Biochemist: The target is large ribosomal subunit protein uL14: MIQEQTYLKVADNSGGKIVKCIKVLNGTNKKYANIGEIIKVVVKTANFKSKIKKSQVLKAMIIRSKTGIKRLDGTIIKFNDNSVILLNNNEQIISTRVFGIILRELKNEKFAKLISLSNEII

The starting minibinder is: AIITIIKRLIRKYSNKTNTTTLEKRLIRELRKKTKRKIKLNIKIIKRKTKTKTKTYEITLTIRKTRIYITITIK

Predicted structure:
Amino acid sequence: MIQEQTYLKVADNSGGKIVKCIKVLNGTNKKYANIGEIIKVVVKTANFKSKIKKSQVLKAMIIRSKTGIKRLDGTIIKFNDNSVILLNNNEQIISTRVFGIILRELKNEKFAKLISLSNEII
Amino acid sequence: AIITIIKRLIRKYSNKTNTTTLEKRLIRELRKKTKRKIKLNIKIIKRKTKTKTKTYEITLTIRKTRIYITITIK
Repeated sequence: MIQEQTYLKVADNSGGKIVKCIKVLNGTNKKYANIGEIIKVVVKTANFKSKIKKSQVLKAMIIRSKTGIKRLDGTIIKFNDNSVILLNNNEQIISTRVFGIILRELKNEKFAKLISLSNEII
Repeated sequence: AIITIIKRLIRKYSNKTNTTTLEKRLIRELRKKTKRKIKLNIKIIKRKTKTKTKTYEITLTIRKTRIYITITIK
């Protein structure tokens, strides 16, 4: 589960590389976040000369986690890392490409663009 | 599609072949469905519980992402 102080990899081409979760935004009294949930992060490392700067605070959506998900048929899917994509404060995707594997569960109306930006959906 | 293919092949061949043969079949089928040439590694571990169910643990690597899939068949 993702919680405050958890480090995550950025899986987009926004310019960020590594971020740290500073707040879980999803729900009252919630200490943990998982795939598909939005968190508040601070940028710990970023690409040289990127628009995303170290120490910048952003929102991010979790796309992969070590905890993974359980589907209705009982299938469990887990990943070897915790990854996010970066969002602006209006919760809109700021990148043009998402790297790696996207879960089908992230397919929704608010983030329909996410599907078009990804290479593989499982 | 990927998870669906894995589930279908496991259900079809779970009692008929060993895991090594099943791994080879999965790699073949997944390469047919991908639009691009990708690095694909699969390892399957069959767990038989004391109940009537069978649990398969699949480790799938696509490019740099490692995916751990657990499927239970009744």

Structural biologist: Both the structures and the changes in binding are computed predictions, not measurements.

Biochemist: What does the binder mutation I2K do?

Structural biologist: I2, in the first helix, rests against target I122. Predicted binding is about the same with lysine, so the parent sequence stays. K2 keeps that contact and adds a salt bridge to target E120, which may be too exposed to water to contribute much.

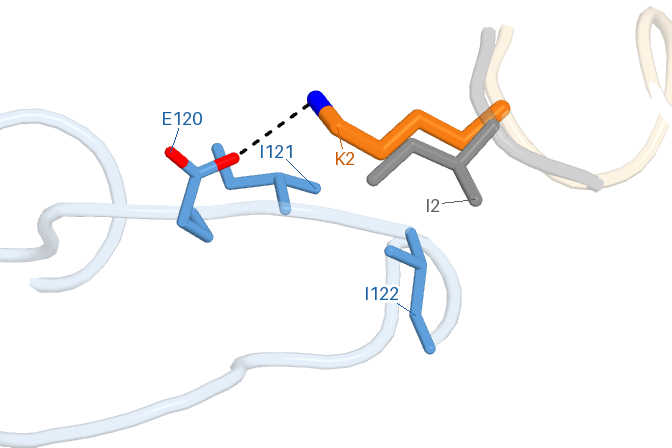
I2K beside target E120, I121 and I122, with the old side chain gray, the new one orange and target residues blue. Throughout, dashed lines are the polar contacts of just the one model drawn; the text follows the consensus of the predictions, so the two can differ.

Biochemist: And Y68F?

Structural biologist: Y68, in the binder's third strand, makes a backbone hydrogen bond with target K78 and lies against K78, F79 and N80. The calculation has no real preference, and tyrosine stays. Phenylalanine preserves all those contacts, suggesting that the hydroxyl is dispensable.

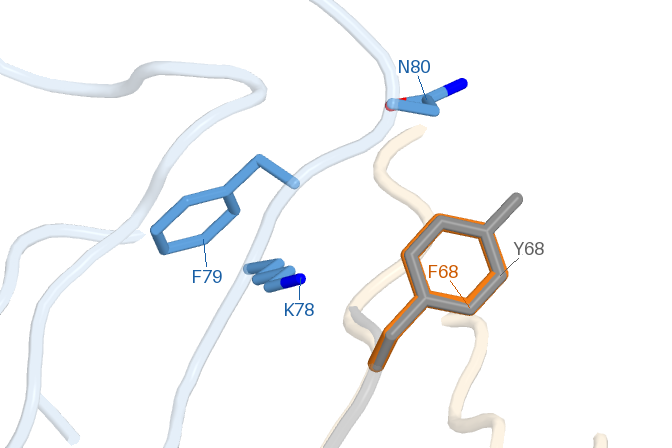
Y68F with target K78, F79 and N80.

Biochemist: What happens with A1W, at the binder's N-terminus?

Structural biologist: A1 has no steady contact with the target. This candidate is a poorer predicted binder and is dropped. Tryptophan only grazes target R104 and I121, so it may be adding bulk where there is no pocket to bury it.

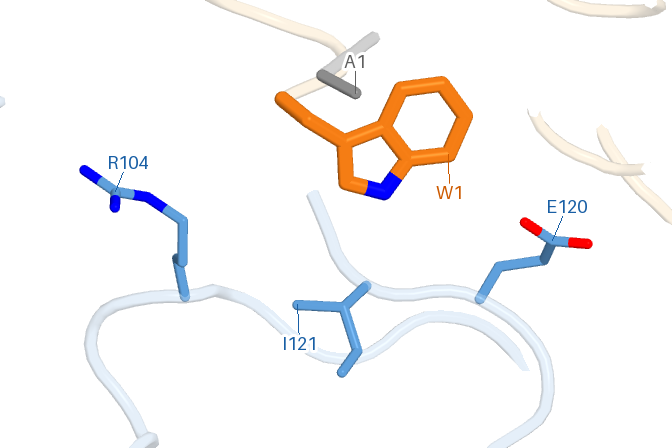
A1W with target R104, E120 and I121.

Biochemist: How about T4S?

Structural biologist: T4, in the binder's first helix, just brushes target R104. Predicted binding holds level, and the parent sequence is kept. Serine has no lasting contact, so that light touch probably matters little.

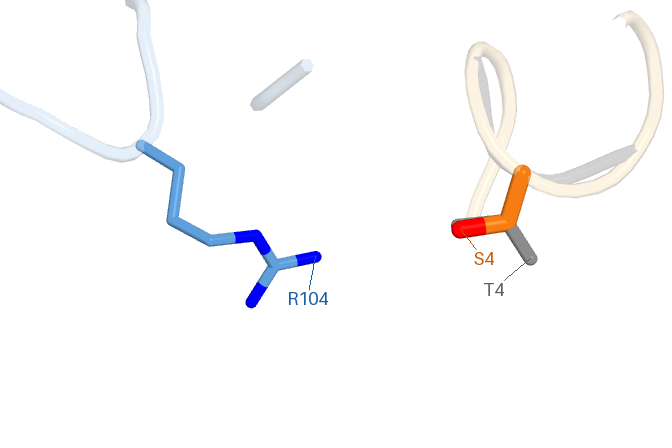
T4S with target R104.

Biochemist: What does R63K do?

Structural biologist: R63 sits in a binder loop, in glancing contact with target N119. The candidate is expected to bind about equally well and isn't adopted. Lysine grazes N119 too, as one might expect of another long, positive side chain.

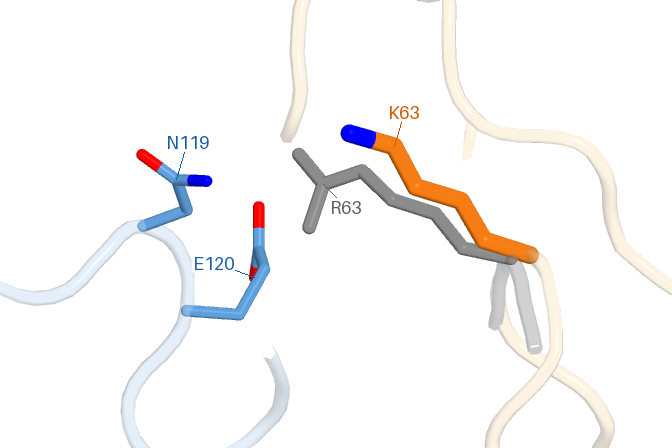
R63K with target N119 and E120.

Biochemist: And T70K?

Structural biologist: T70, in the binder's third strand, pairs backbone to backbone with target I76. There is no appreciable predicted change, so threonine remains. Lysine keeps the hydrogen bond and also leans on I76, apparently to little benefit.

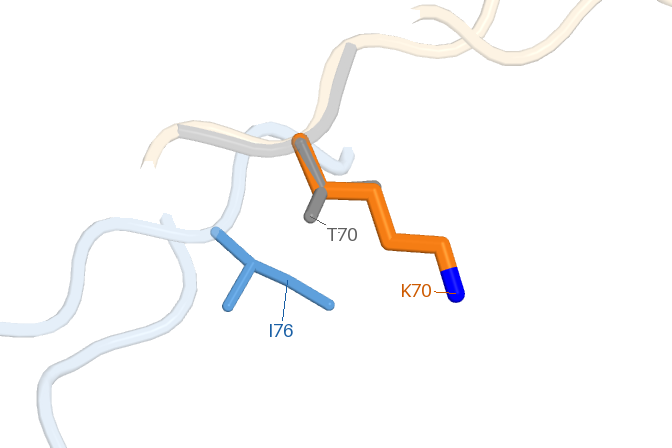
T70K with target I76.

Biochemist: What comes of K7A?

Structural biologist: K7, in the binder's first helix, forms a salt bridge with target D73. The calculation rates the two sequences about alike, and K7 stays. Alanine only skims target D73 and T75, but binder R11 now makes a salt bridge to D73 and a hydrogen bond to its backbone, while binder R63 pairs with target E120. These new interactions may compensate for the missing one.

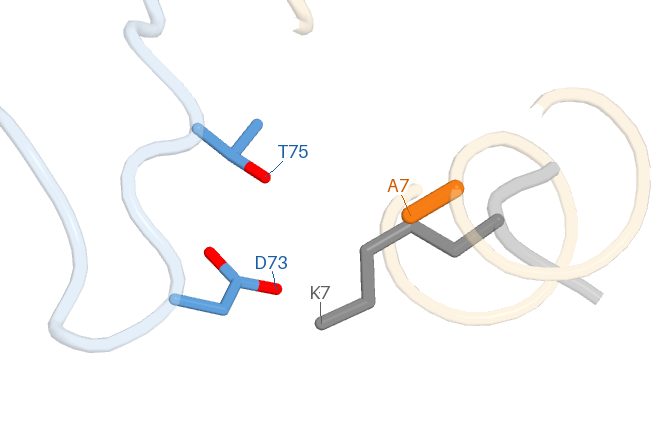
K7A with target D73 and T75.

Biochemist: How does R66H fare?

Structural biologist: R66, in the binder's third strand, lies against target N80 and hydrogen-bonds to it through the backbone. Predicted binding is essentially unchanged, so arginine is kept. Histidine makes the same contacts, which fits with backbone bonds needing no particular side chain.

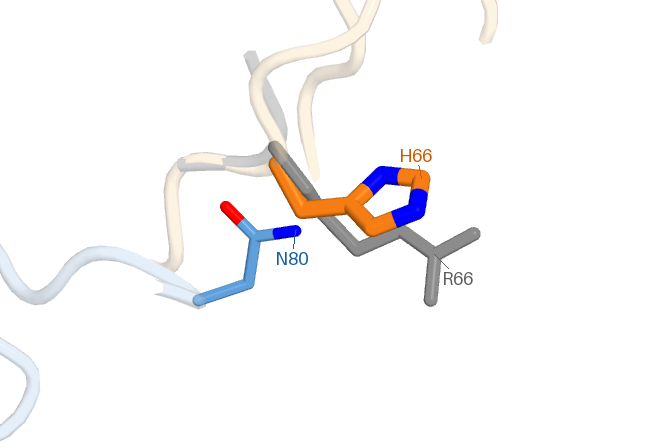
R66H with target N80.

Biochemist: What about I69R?

Structural biologist: I69, on the same binder strand, makes only light contact with target T75 and I76. The mutation brings a large predicted loss and is discarded. The candidate can't be placed on the target with confidence, so there are no new contacts to interpret. Perhaps isoleucine supports the binder's fold, or sits where a long, charged side chain can't be accommodated.

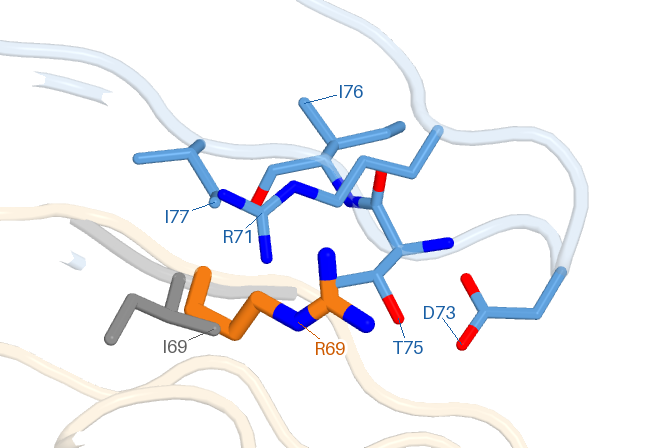
I69R laid onto the parent sequence's pose, with target R71, D73, T75, I76 and I77.

Biochemist: And T70I, next door?

Structural biologist: Binder T70 has that backbone bond to target I76. This candidate comes out about even in the calculation and isn't carried forward. Like lysine, isoleucine keeps the bond and adds packing against I76. With such different side chains behaving alike, the backbone seems to be what counts here.

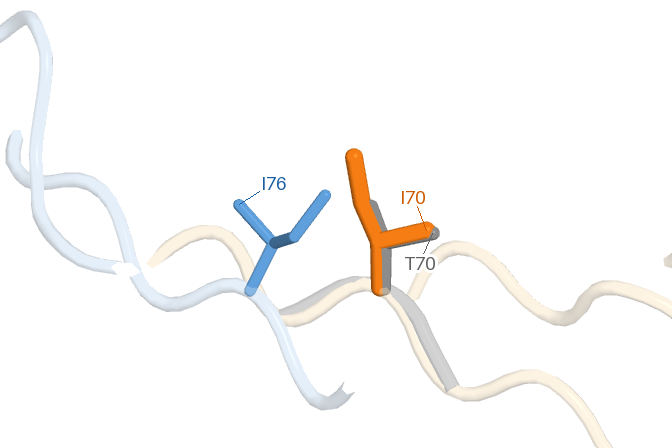
T70I with target I76.

Biochemist: What does I71V do?

Structural biologist: Binder I71, further along the strand, just reaches target T75. Expected binding hardly moves, and the parent sequence stands. Valine touches T75 just as lightly, so the extra carbon of isoleucine appears unimportant.

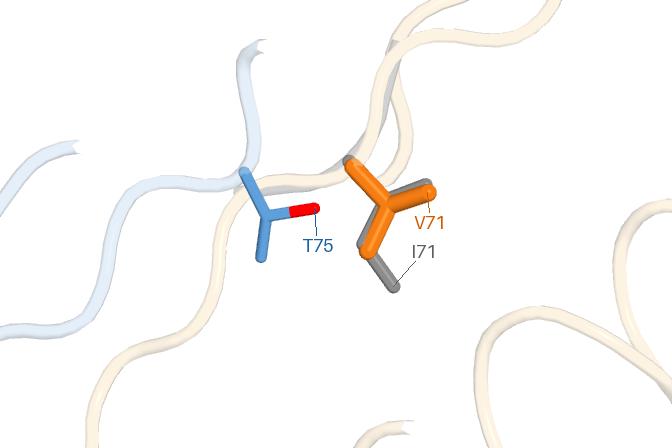
I71V with target T75.

Biochemist: How about A1S?

Structural biologist: A1, just ahead of the binder's first helix, has no stable partner on the target. The candidate is a better predicted binder and becomes the parent sequence. Serine has no stable partner either, so the contacts don't explain the gain. It might cap the start of the helix, which alanine and tryptophan do poorly, but that is conjecture.

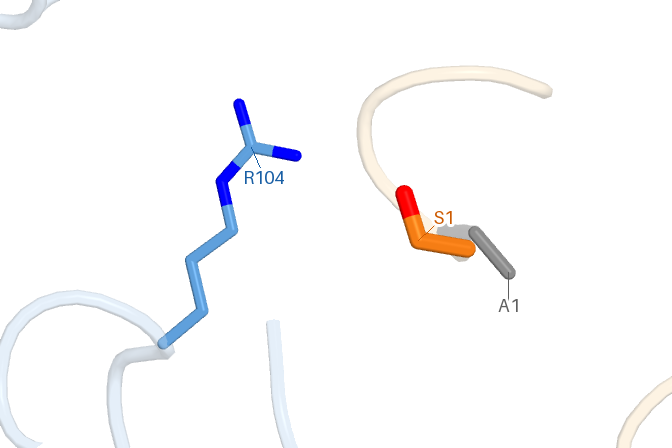
A1S with target R104.

Biochemist: What happens with I67P?

Structural biologist: I67, in the binder's third strand, nestles against target F79, I101 and I122. Proline is strongly disfavored by the calculation, so isoleucine stays. P67 still meets F79 and I101 but loses I122. Binder R66 also loses its hydrogen bonds to target N80, and binder Y68 its packing against F79. Proline lacks an amide hydrogen and restricts the backbone, so it probably distorts the strand that pairs with the target.

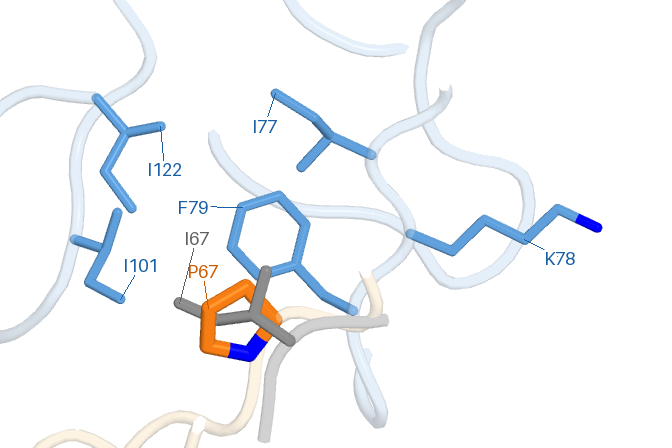
I67P with target I77, K78, F79, I101 and I122.

Biochemist: And R63L?

Structural biologist: In the current parent sequence, loop residue R63 makes no persistent contact with the target. Leucine gives a predicted gain and joins S1 in the parent sequence. It settles against target G100, I101 and E120, although binder R66 gives up a hydrogen bond to target N80 while keeping the backbone pairing. Leucine likely extends the hydrophobic contact around I101 in a way that charged arginine and lysine don't.

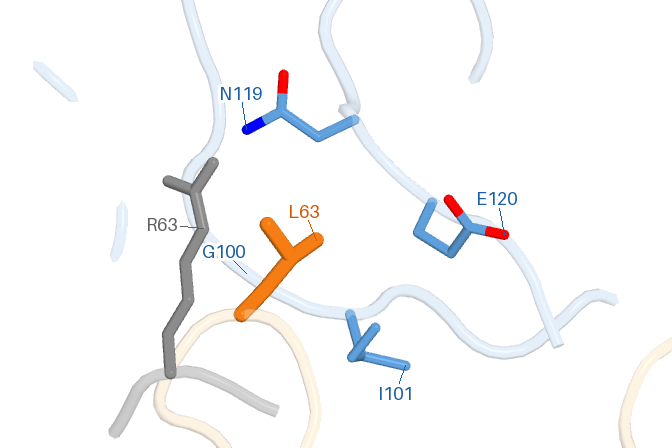
R63L with target G100, I101, N119 and E120.

Biochemist: What does T65D do?

Structural biologist: T65, in the binder's third strand, sits against target F79 and I101. The candidate is expected to be a much weaker binder and is set aside. No reliable pose emerges, so the reason is an inference: aspartate would put a charge against hydrophobic side chains, and it suits a strand less well than threonine.

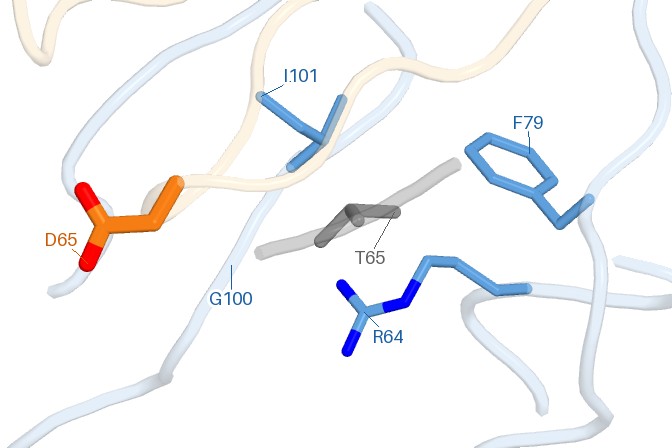
T65D laid onto the parent sequence's pose, with target R64, F79, G100 and I101.

Biochemist: How does R66E fare?

Structural biologist: Binder R66 rests on target N80 and pairs with its backbone. Glutamate brings a predicted loss, so arginine stays. E66 keeps both contacts, but the salt bridge between binder R36 and target E120 disappears. Since histidine is tolerated in the earlier candidate, the negative charge may be responsible, though the local contacts don't show how.

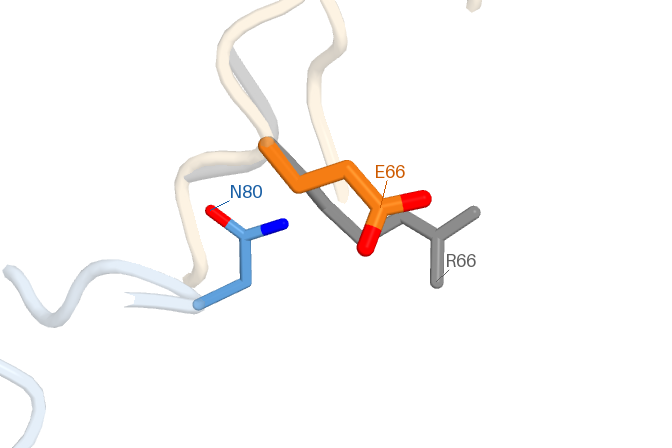
R66E with target N80.

Biochemist: Which sequence comes out best overall?

Structural biologist: The one carrying A1S and R63L, a far better predicted binder than the starting design, with a confidently modelled interface: SIITIIKRLIRKYSNKTNTTTLEKRLIRELRKKTKRKIKLNIKIIKRKTKTKTKTYEITLTILKTRIYITITIK

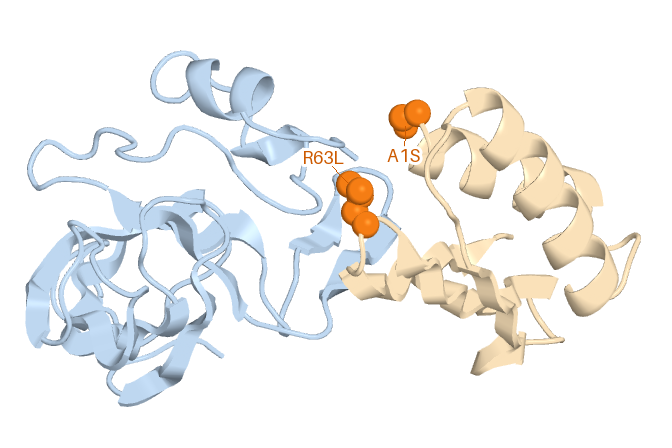
The final complex, with the target pale blue, the binder pale orange and the side chains from A1S and R63L as orange spheres.

Biochemist: So what does this target want from a binder?

Structural biologist: The predictions favor a binder strand that pairs with the target's backbone, joining binder positions 66, 68 and 70 to target N80, K78 and I76. The side chains there have some freedom: arginine or histidine at 66, tyrosine or phenylalanine at 68, and threonine, lysine or isoleucine at 70.

They also favor covering the target's hydrophobic patch of I77, F79, I101 and I122 with largely nonpolar side chains. Binder T65 and I67 do this from the pairing strand, I2 and I3 from the helix, and I62 and L63 around target I101. Leucine is preferred to arginine at 63, and serine to alanine or bulky tryptophan at the N-terminus.

Binder K7 and R36 form salt bridges with target D73 and E120, but adding a bridge from position 2 brings no predicted gain, and R11 seems able to stand in for K7. The changes to avoid lie mostly in the pairing strand. Glutamate at 66 is disfavored, and aspartate at 65, proline at 67 and arginine at 69 give large predicted losses, even though I69 itself scarcely meets the target.